Q: The target is a STAS domain-containing protein from Cyanophyceae, possibly one domain of a longer chain. Target sequence: MTPSYIFEPTSGILSTNDAPDLLYWVSSSLDSGANFLLVDLAQITRIDSSGLGTLMIACNRVRRAGGTLALCSLNSQTQMQIERAGLLEKFDIYTDRREFESFISGDDDLNRYAF
The binder is a nanobody, numbered sequentially along the chain shown. Starting sequence: QVQLQESGGGLVQAGGSLRLSCAASGTVALFTIMGWYRQAPGKEREFVAAITFGGVTRYADSVKGRFTISRDNAKNTVYLQMNSLKPEDTAVYYCAVRALLPGPGRFENYWGQGTQVTVSS

In silico complex, binder last:
Amino acid sequence: MTPSYIFEPTSGILSTNDAPDLLYWVSSSLDSGANFLLVDLAQITRIDSSGLGTLMIACNRVRRAGGTLALCSLNSQTQMQIERAGLLEKFDIYTDRREFESFISGDDDLNRYAF
Amino acid sequence: QVQLQESGGGLVQAGGSLRLSCAASGTVALFTIMGWYRQAPGKEREFVAAITFGGVTRYADSVKGRFTISRDNAKNTVYLQMNSLKPEDTAVYYCAVRALLPGPGRFENYWGQGTQVTVSS
């Protein structure tokens, strides 16, 4: 169901409790050669400070490997939390996973991407 | 609340080069994706190239290897370097910008007025 380059936490509140699964997924994805990774926040209503820290650790690992960590499905609360932390510019941000997949997969489907 | 200022179009002979620019300004949380579309007379508007804030690029097959998209995030300006131009590249080129608005997590799309590129044979 969920492609290996997408991580969708189900915790409701993103926190350090998500770190083991998130960071394992990052390492496994990078080891298999993926360069463009997405965290889909569709099931997340809030991000606490430990969750922001976890996202930044993940982002830094992906960037050091030459890749990009993206986010999608921000709501008003999660956007505000990322903005207040000054972290919005650390990620590529998409509306949803469909937009990400259209942009990254990029071939014949590019005619239907974001715009 | 978003303004796009395009420049760089004109007339050029086949094999020549042009560089388009589009500066975006306005009250947004982030200009996420910036890019270019084009429309030739009698044809539908078609995708040319796009680039994300983090530098991930996409190109239409018809321009790969000839066009290069880039952006300056400090100026919120996107550029299209068009090399090895052909008469079939003749079109009005439109800047397109996707912005994340402050607060509610809404995205909006904005279009420039277009700039004419004419490639003579």
Where does it sit?

A: On a surface built from helices, strands and loops. The framework and CDR1 lie near the target's F103 and F115, with I33 touching both. CDR2 follows the target's E89, D92 and F103: T52 hydrogen-bonds to D92, and F53 lies against E89. In CDR3, R98 forms a salt bridge with the target's E99, L100 reaches Q79 and L88, and F107 meets Y94 and T95. All structures and binding outcomes discussed here are computed predictions; none has been measured.

Q: The first step is L100->H, in CDR3. L100 is a nonpolar side chain against the target's Q79 and L88. What does histidine do there?

A: Predicted affinity falls sharply, so the parent sequence stays as it is. The model doesn't place H100 reliably enough for its contacts to be read. One inference is that the more polar histidine is a poorer partner for the target's nonpolar L88 than leucine is.

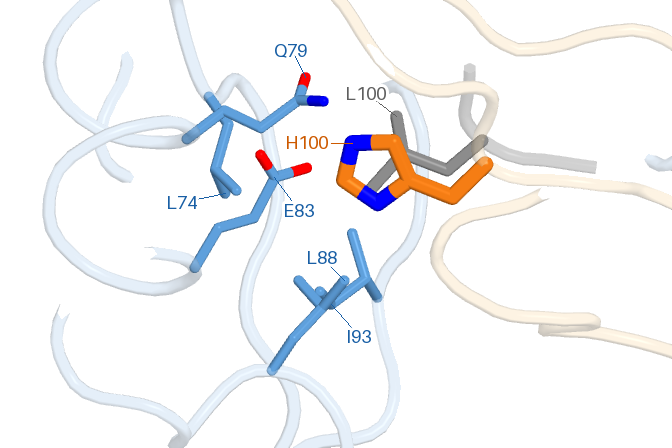
Close-up of L100->H, with the old side chain in gray, the new one in orange and the target's L74, Q79, E83, L88 and I93 in blue. Each close-up shows one of several predicted models, with close polar atoms joined by dashes; the text counts only contacts that most of the models share.

Q: Next, on the same parent sequence, comes F107->Y, also in CDR3. It keeps the aromatic ring beside the target's Y94 and T95 and adds a hydroxyl. Does that matter?

A: It is predicted to weaken binding, and F107 is kept. Y107 still touches Y94 and T95, adds I93, and hydrogen-bonds to the backbone of Y94. Elsewhere, the binder's R98 gains a hydrogen bond to the backbone of Y113, while R58 loses one to the backbone of G106. On balance the contacts look richer, so they don't explain the drop.

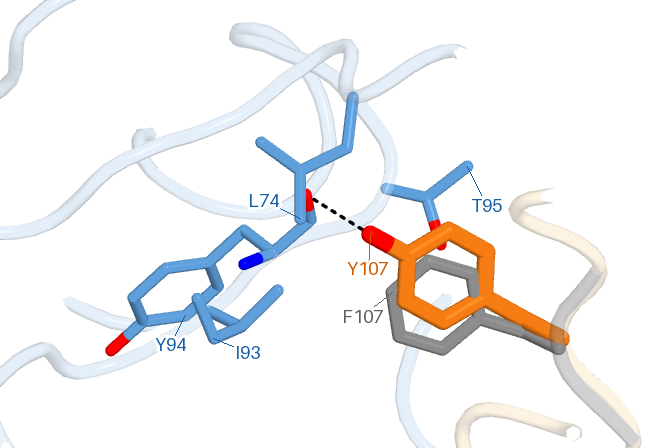
Close-up of F107->Y beside the target's L74, I93, Y94 and T95.

Q: The next step is F53->L in CDR2, where the phenylalanine lies against the target's E89. What follows from replacing the ring with a smaller nonpolar side chain?

A: Predicted affinity rises, and L53 joins the parent sequence. L53 still touches E89, and the binder's L30, in CDR1, now reaches E89 as well. R58 loses its hydrogen bond to the backbone of G106. Perhaps the smaller side chain leaves room for L30 to approach, though the contacts alone can't settle that.

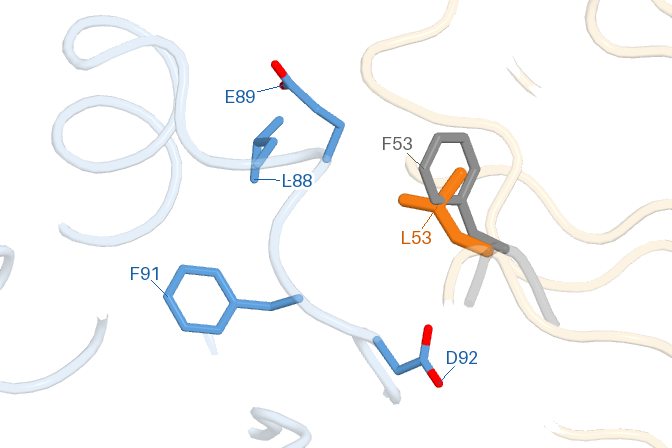
Close-up of F53->L beside the target's L88, E89, F91 and D92.

Q: With L53 in place, the substitution is A50->I, in CDR2. A50 is a small residue against the target's F103. Is a larger nonpolar side chain useful here?

A: The model makes this variant less likely to bind, so A50 remains. I50 still touches F103, but its neighbors shift. T52 loses its packing against D92 and F103, and V56 trades F103 for I104. L53 does gain a backbone hydrogen bond to D92. A likely reading is that the bulkier isoleucine disturbs the residues around it.

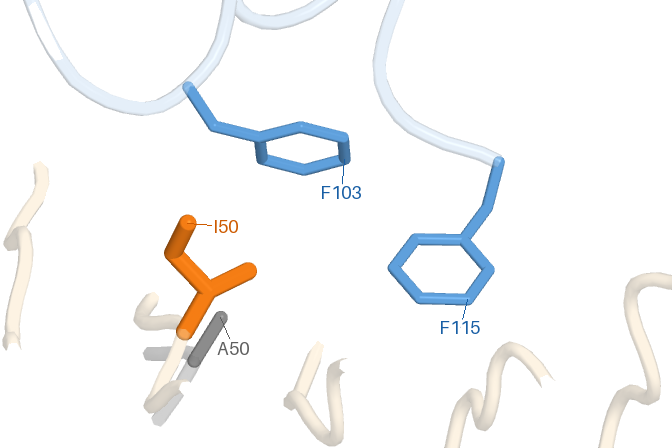
Close-up of A50->I beside the target's F103 and F115.

Q: Now P104->T, in CDR3. P104 is at the edge of the interface, with only slight contact to the target's S76 and Q79. What does threonine change?

A: Predicted affinity is higher, and T104 is carried forward with L53. The contact at this position stays slight, now including N75 along with S76 and Q79. Away from it, the binder's R58 gains a salt bridge with the target's D108. A polar threonine may simply suit these polar neighbors better than proline, but so light a contact makes that tentative.

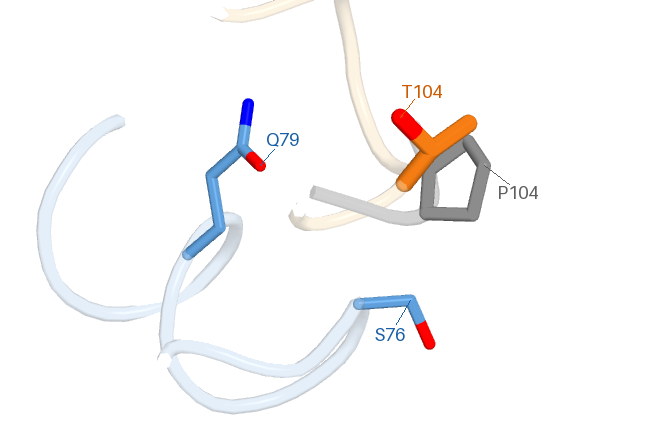
Close-up of P104->T beside the target's S76 and Q79.

Q: The parent sequence now has L53 and T104. The next step, L100->I, goes back to the residue touching Q79 and L88, this time keeping it nonpolar and changing only its shape. How does it fare?

A: It is predicted to weaken binding, and L100 stays. I100 keeps Q79 but exchanges the target's L88 for I93, and the salt bridge between R58 and D108 disappears. Since isoleucine is as greasy as leucine, side-chain shape probably matters here as well as polarity.

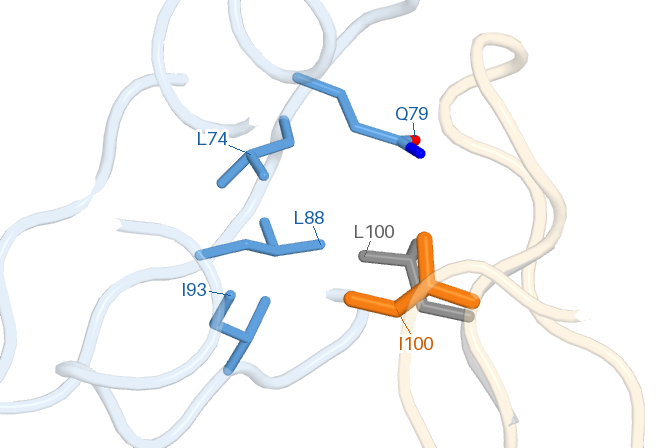
Close-up of L100->I beside the target's L74, Q79, L88 and I93.

Q: Next is G54->R, in CDR2. G54 has no side chain, and its backbone hydrogen-bonds to the target's D92. What comes of placing a long, positively charged side chain there?

A: By the model, the nanobody becomes more likely to bind, and R54 enters the parent sequence. The backbone bond to D92 survives, and L53 adds another. The new side chain hydrogen-bonds to the backbone of E89 and touches K90, F91 and D92. Arginine's positive charge plausibly suits a stretch containing the acidic E89 and D92. The R58 salt bridge with D108 is lost, so that bridge doesn't seem essential to the gain.

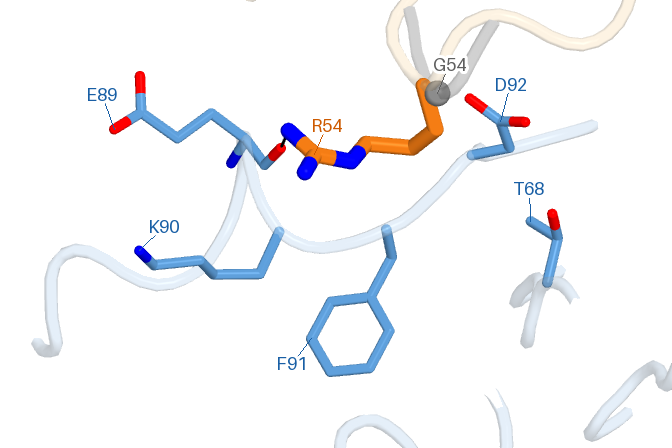
Close-up of G54->R beside the target's T68, E89, K90, F91 and D92.

Q: The parent sequence now carries L53, R54 and T104. The substitution is V97->A, in CDR3, where the valine makes slight contact with the target's F115. What does trimming it do?

A: Predicted affinity is essentially unchanged, and V97 is retained. A97 has the same slight contact with F115. With so little touching the target, the side chain's size probably counts for little.

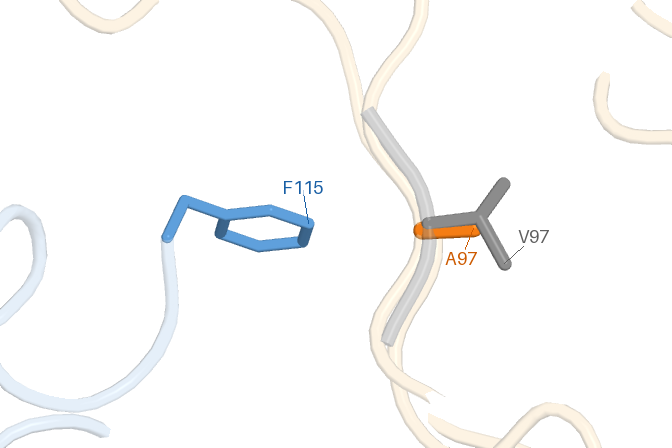
Close-up of V97->A beside the target's F115.

Q: Then I33->R, in CDR1. I33 is a nonpolar residue touching the target's Y94, F103 and F115. What happens when it becomes charged?

A: The model sees no clear change in predicted binding, so I33 stays. R33 forms a salt bridge with the target's E99 and hydrogen-bonds to the backbone of F115, while still touching F103 and F115. In return, contact with Y94 goes, and the binder's N109 no longer touches F115. The new polar bonds may roughly offset the lost contacts.

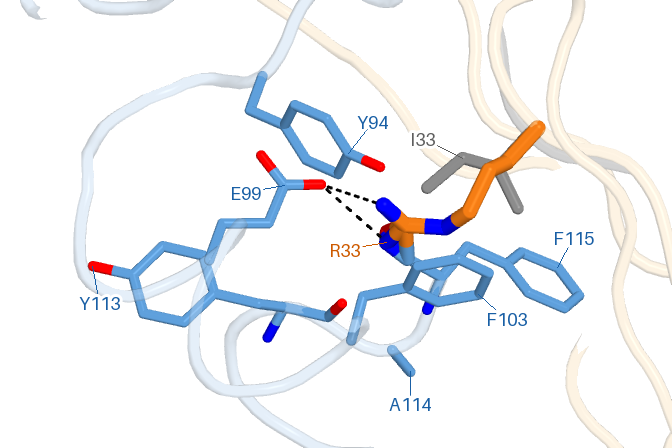
Close-up of I33->R beside the target's Y94, E99, F103, Y113, A114 and F115.

Q: The same position is tried with I33->V, a slightly smaller nonpolar side chain. Does the parent sequence change?

A: No: predicted affinity holds level, and I33 remains. V33 touches only F115, having lost Y94 and F103, while the binder's F47 picks up contact with the target's N111. Taken with the arginine result, this suggests that the position tolerates quite different side chains.

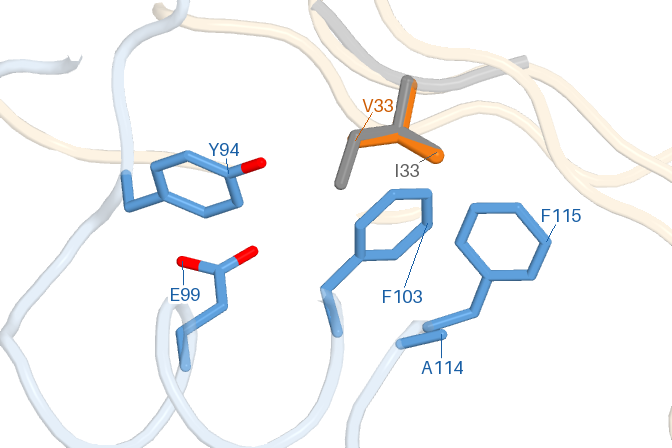
Close-up of I33->V beside the target's Y94, E99, F103, A114 and F115.

Q: Next is G103->R, in CDR3, beside T104. G103 lies close to the target's S76 and Q79 but has little contact with them. Does a long charged side chain find a partner?

A: It leaves predicted binding about where it was, and G103 is kept. R103 has only slight contact with the same two residues. No new bond to the target appears, which fits the flat result.

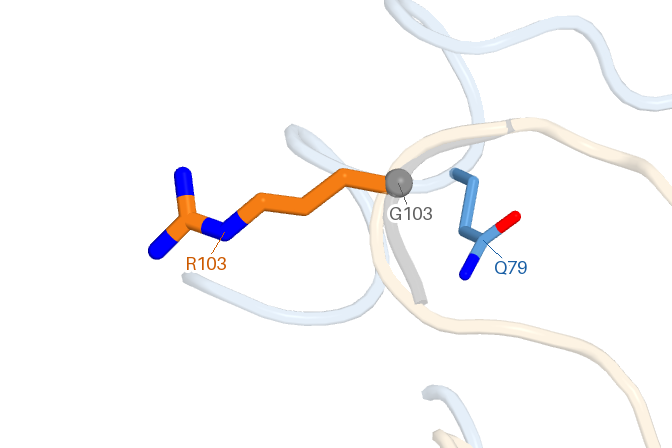
Close-up of G103->R beside the target's Q79.

Q: Position 53 returns with L53->Y. L53 touches the target's E89, and its backbone hydrogen-bonds to D92. What does an aromatic ring with a hydroxyl do?

A: Predicted affinity barely moves, and L53 stays. Y53 gains a hydrogen bond to E89 and keeps both existing contacts, but the binder's L30 loses its contact with E89. The gain and the loss may cancel out.

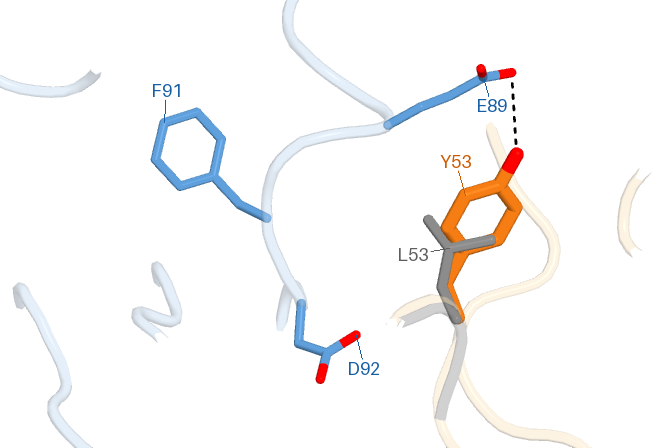
Close-up of L53->Y beside the target's E89, F91 and D92.

Q: L100->H is now tried on the current parent sequence, with L53, R54 and T104 present. Does the new background alter its effect?

A: Predicted affinity is again far lower, and L100 is kept. This time the contacts can be read: H100 hydrogen-bonds to Q79 and touches it, but loses L88. The binder's R98 also loses its packing against E99. The added polar bond apparently doesn't make up for the missing nonpolar contact.

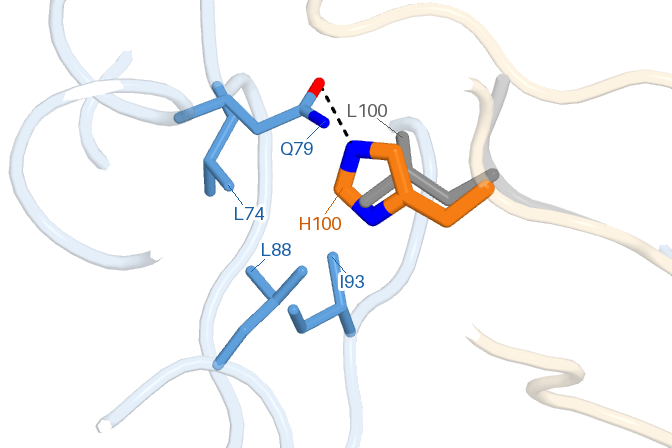
Close-up of L100->H in the later parent sequence, beside the target's L74, Q79, L88 and I93.

Q: Next, L53->T puts a smaller, more polar residue against E89. How does it compare?

A: It is about as likely to bind as the parent sequence, by the model, so L53 remains. T53 keeps both the contact with E89 and the backbone hydrogen bond to D92. Since that bond comes from the backbone, it is no surprise that it survives a change of side chain.

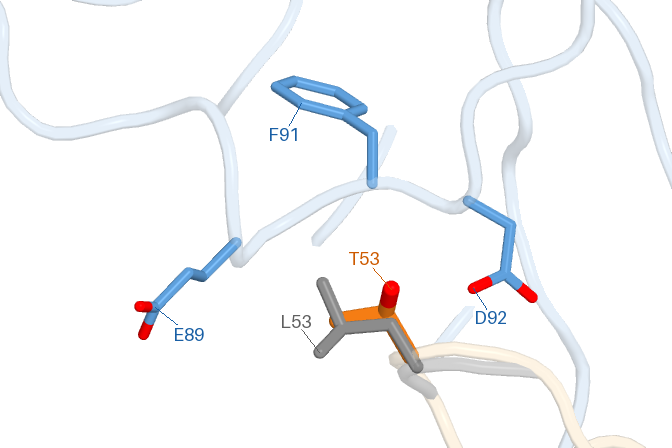
Close-up of L53->T beside the target's E89, F91 and D92.

Q: The next step is N109->F, in CDR3. N109 is a polar residue against the target's F115. Does an aromatic one do better?

A: There is no real shift in predicted affinity, and N109 stays. F109 touches A114 as well as F115. The binder's Y37 gains hydrogen bonds to the backbone of Y113 and F115, and F47 reaches N111. Why these additions bring no predicted benefit isn't clear from the contacts.

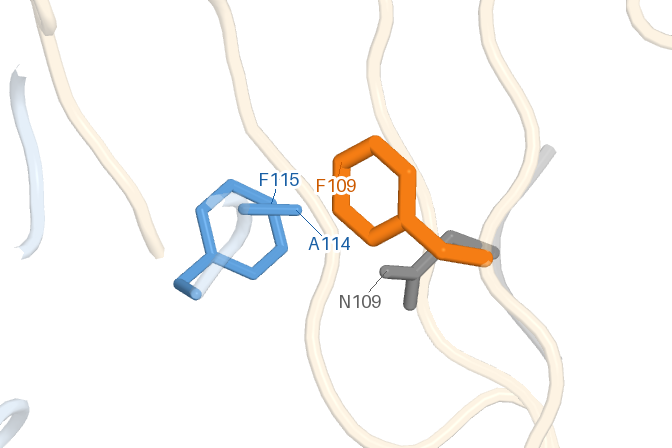
Close-up of N109->F beside the target's A114 and F115.

Q: Finally V56->I, in CDR2, where the valine touches the target's F36, T68 and F103. What does a slightly larger nonpolar side chain add?

A: Predicted binding stays level, so V56 is kept. I56 retains all three contacts and adds I104, while F47 gains N111. The valine may already fill this nonpolar spot well enough.

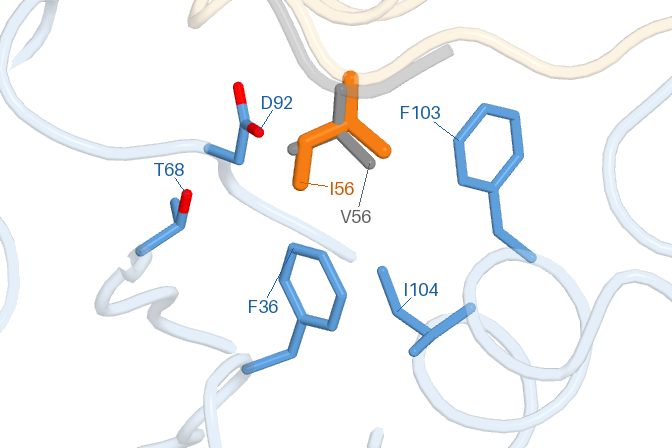
Close-up of V56->I beside the target's F36, T68, D92, F103 and I104.

Q: Which design is best overall, then?

A: The parent sequence carrying F53->L, G54->R and P104->T. Its predicted affinity is far higher than the starting design's, and its modelled interface is confident. Final sequence: QVQLQESGGGLVQAGGSLRLSCAASGTVALFTIMGWYRQAPGKEREFVAAITLRGVTRYADSVKGRFTISRDNAKNTVYLQMNSLKPEDTAVYYCAVRALLPGTGRFENYWGQGTQVTVSS

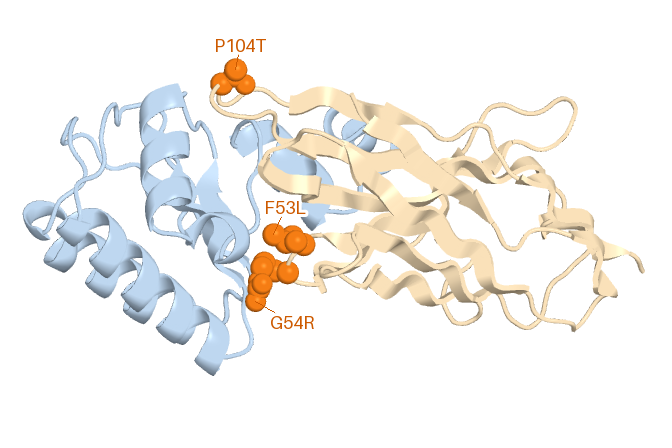
The whole final complex, with the target in pale blue, the binder in pale orange and the side chains that differ from the start as orange spheres.

Q: What does this target want from a binder?

A: The predictions favor leucine at 100, set against the target's Q79 and L88. Histidine and isoleucine both lose L88 where their contacts can be read, and both are predicted to bind less well. At 107, phenylalanine is favored over tyrosine beside Y94 and T95, for reasons the contacts leave open. At 50, a small alanine is favored near F103; isoleucine there is best avoided.

Along E89 to D92, the predictions favor arginine at 54, which combines a side-chain bond to the target's backbone with nearby acidic residues. Position 53 is more forgiving: leucine improves on phenylalanine in the starting background, but tyrosine and threonine do about as well as leucine once R54 and T104 are present. Threonine is favored over proline at 104, near N75, S76 and Q79, though its contact is slight and the reason uncertain.

The single substitutions tried at 33, 56, 97, 103 and 109 make little predicted difference, even where they add contacts. R98, with its salt bridge to the target's E99, and T52, with its hydrogen bond to D92, also belong to the final interface, but neither was varied, so their importance is untested. More contacts don't reliably mean stronger predicted binding here: F107->Y gains several and still falls.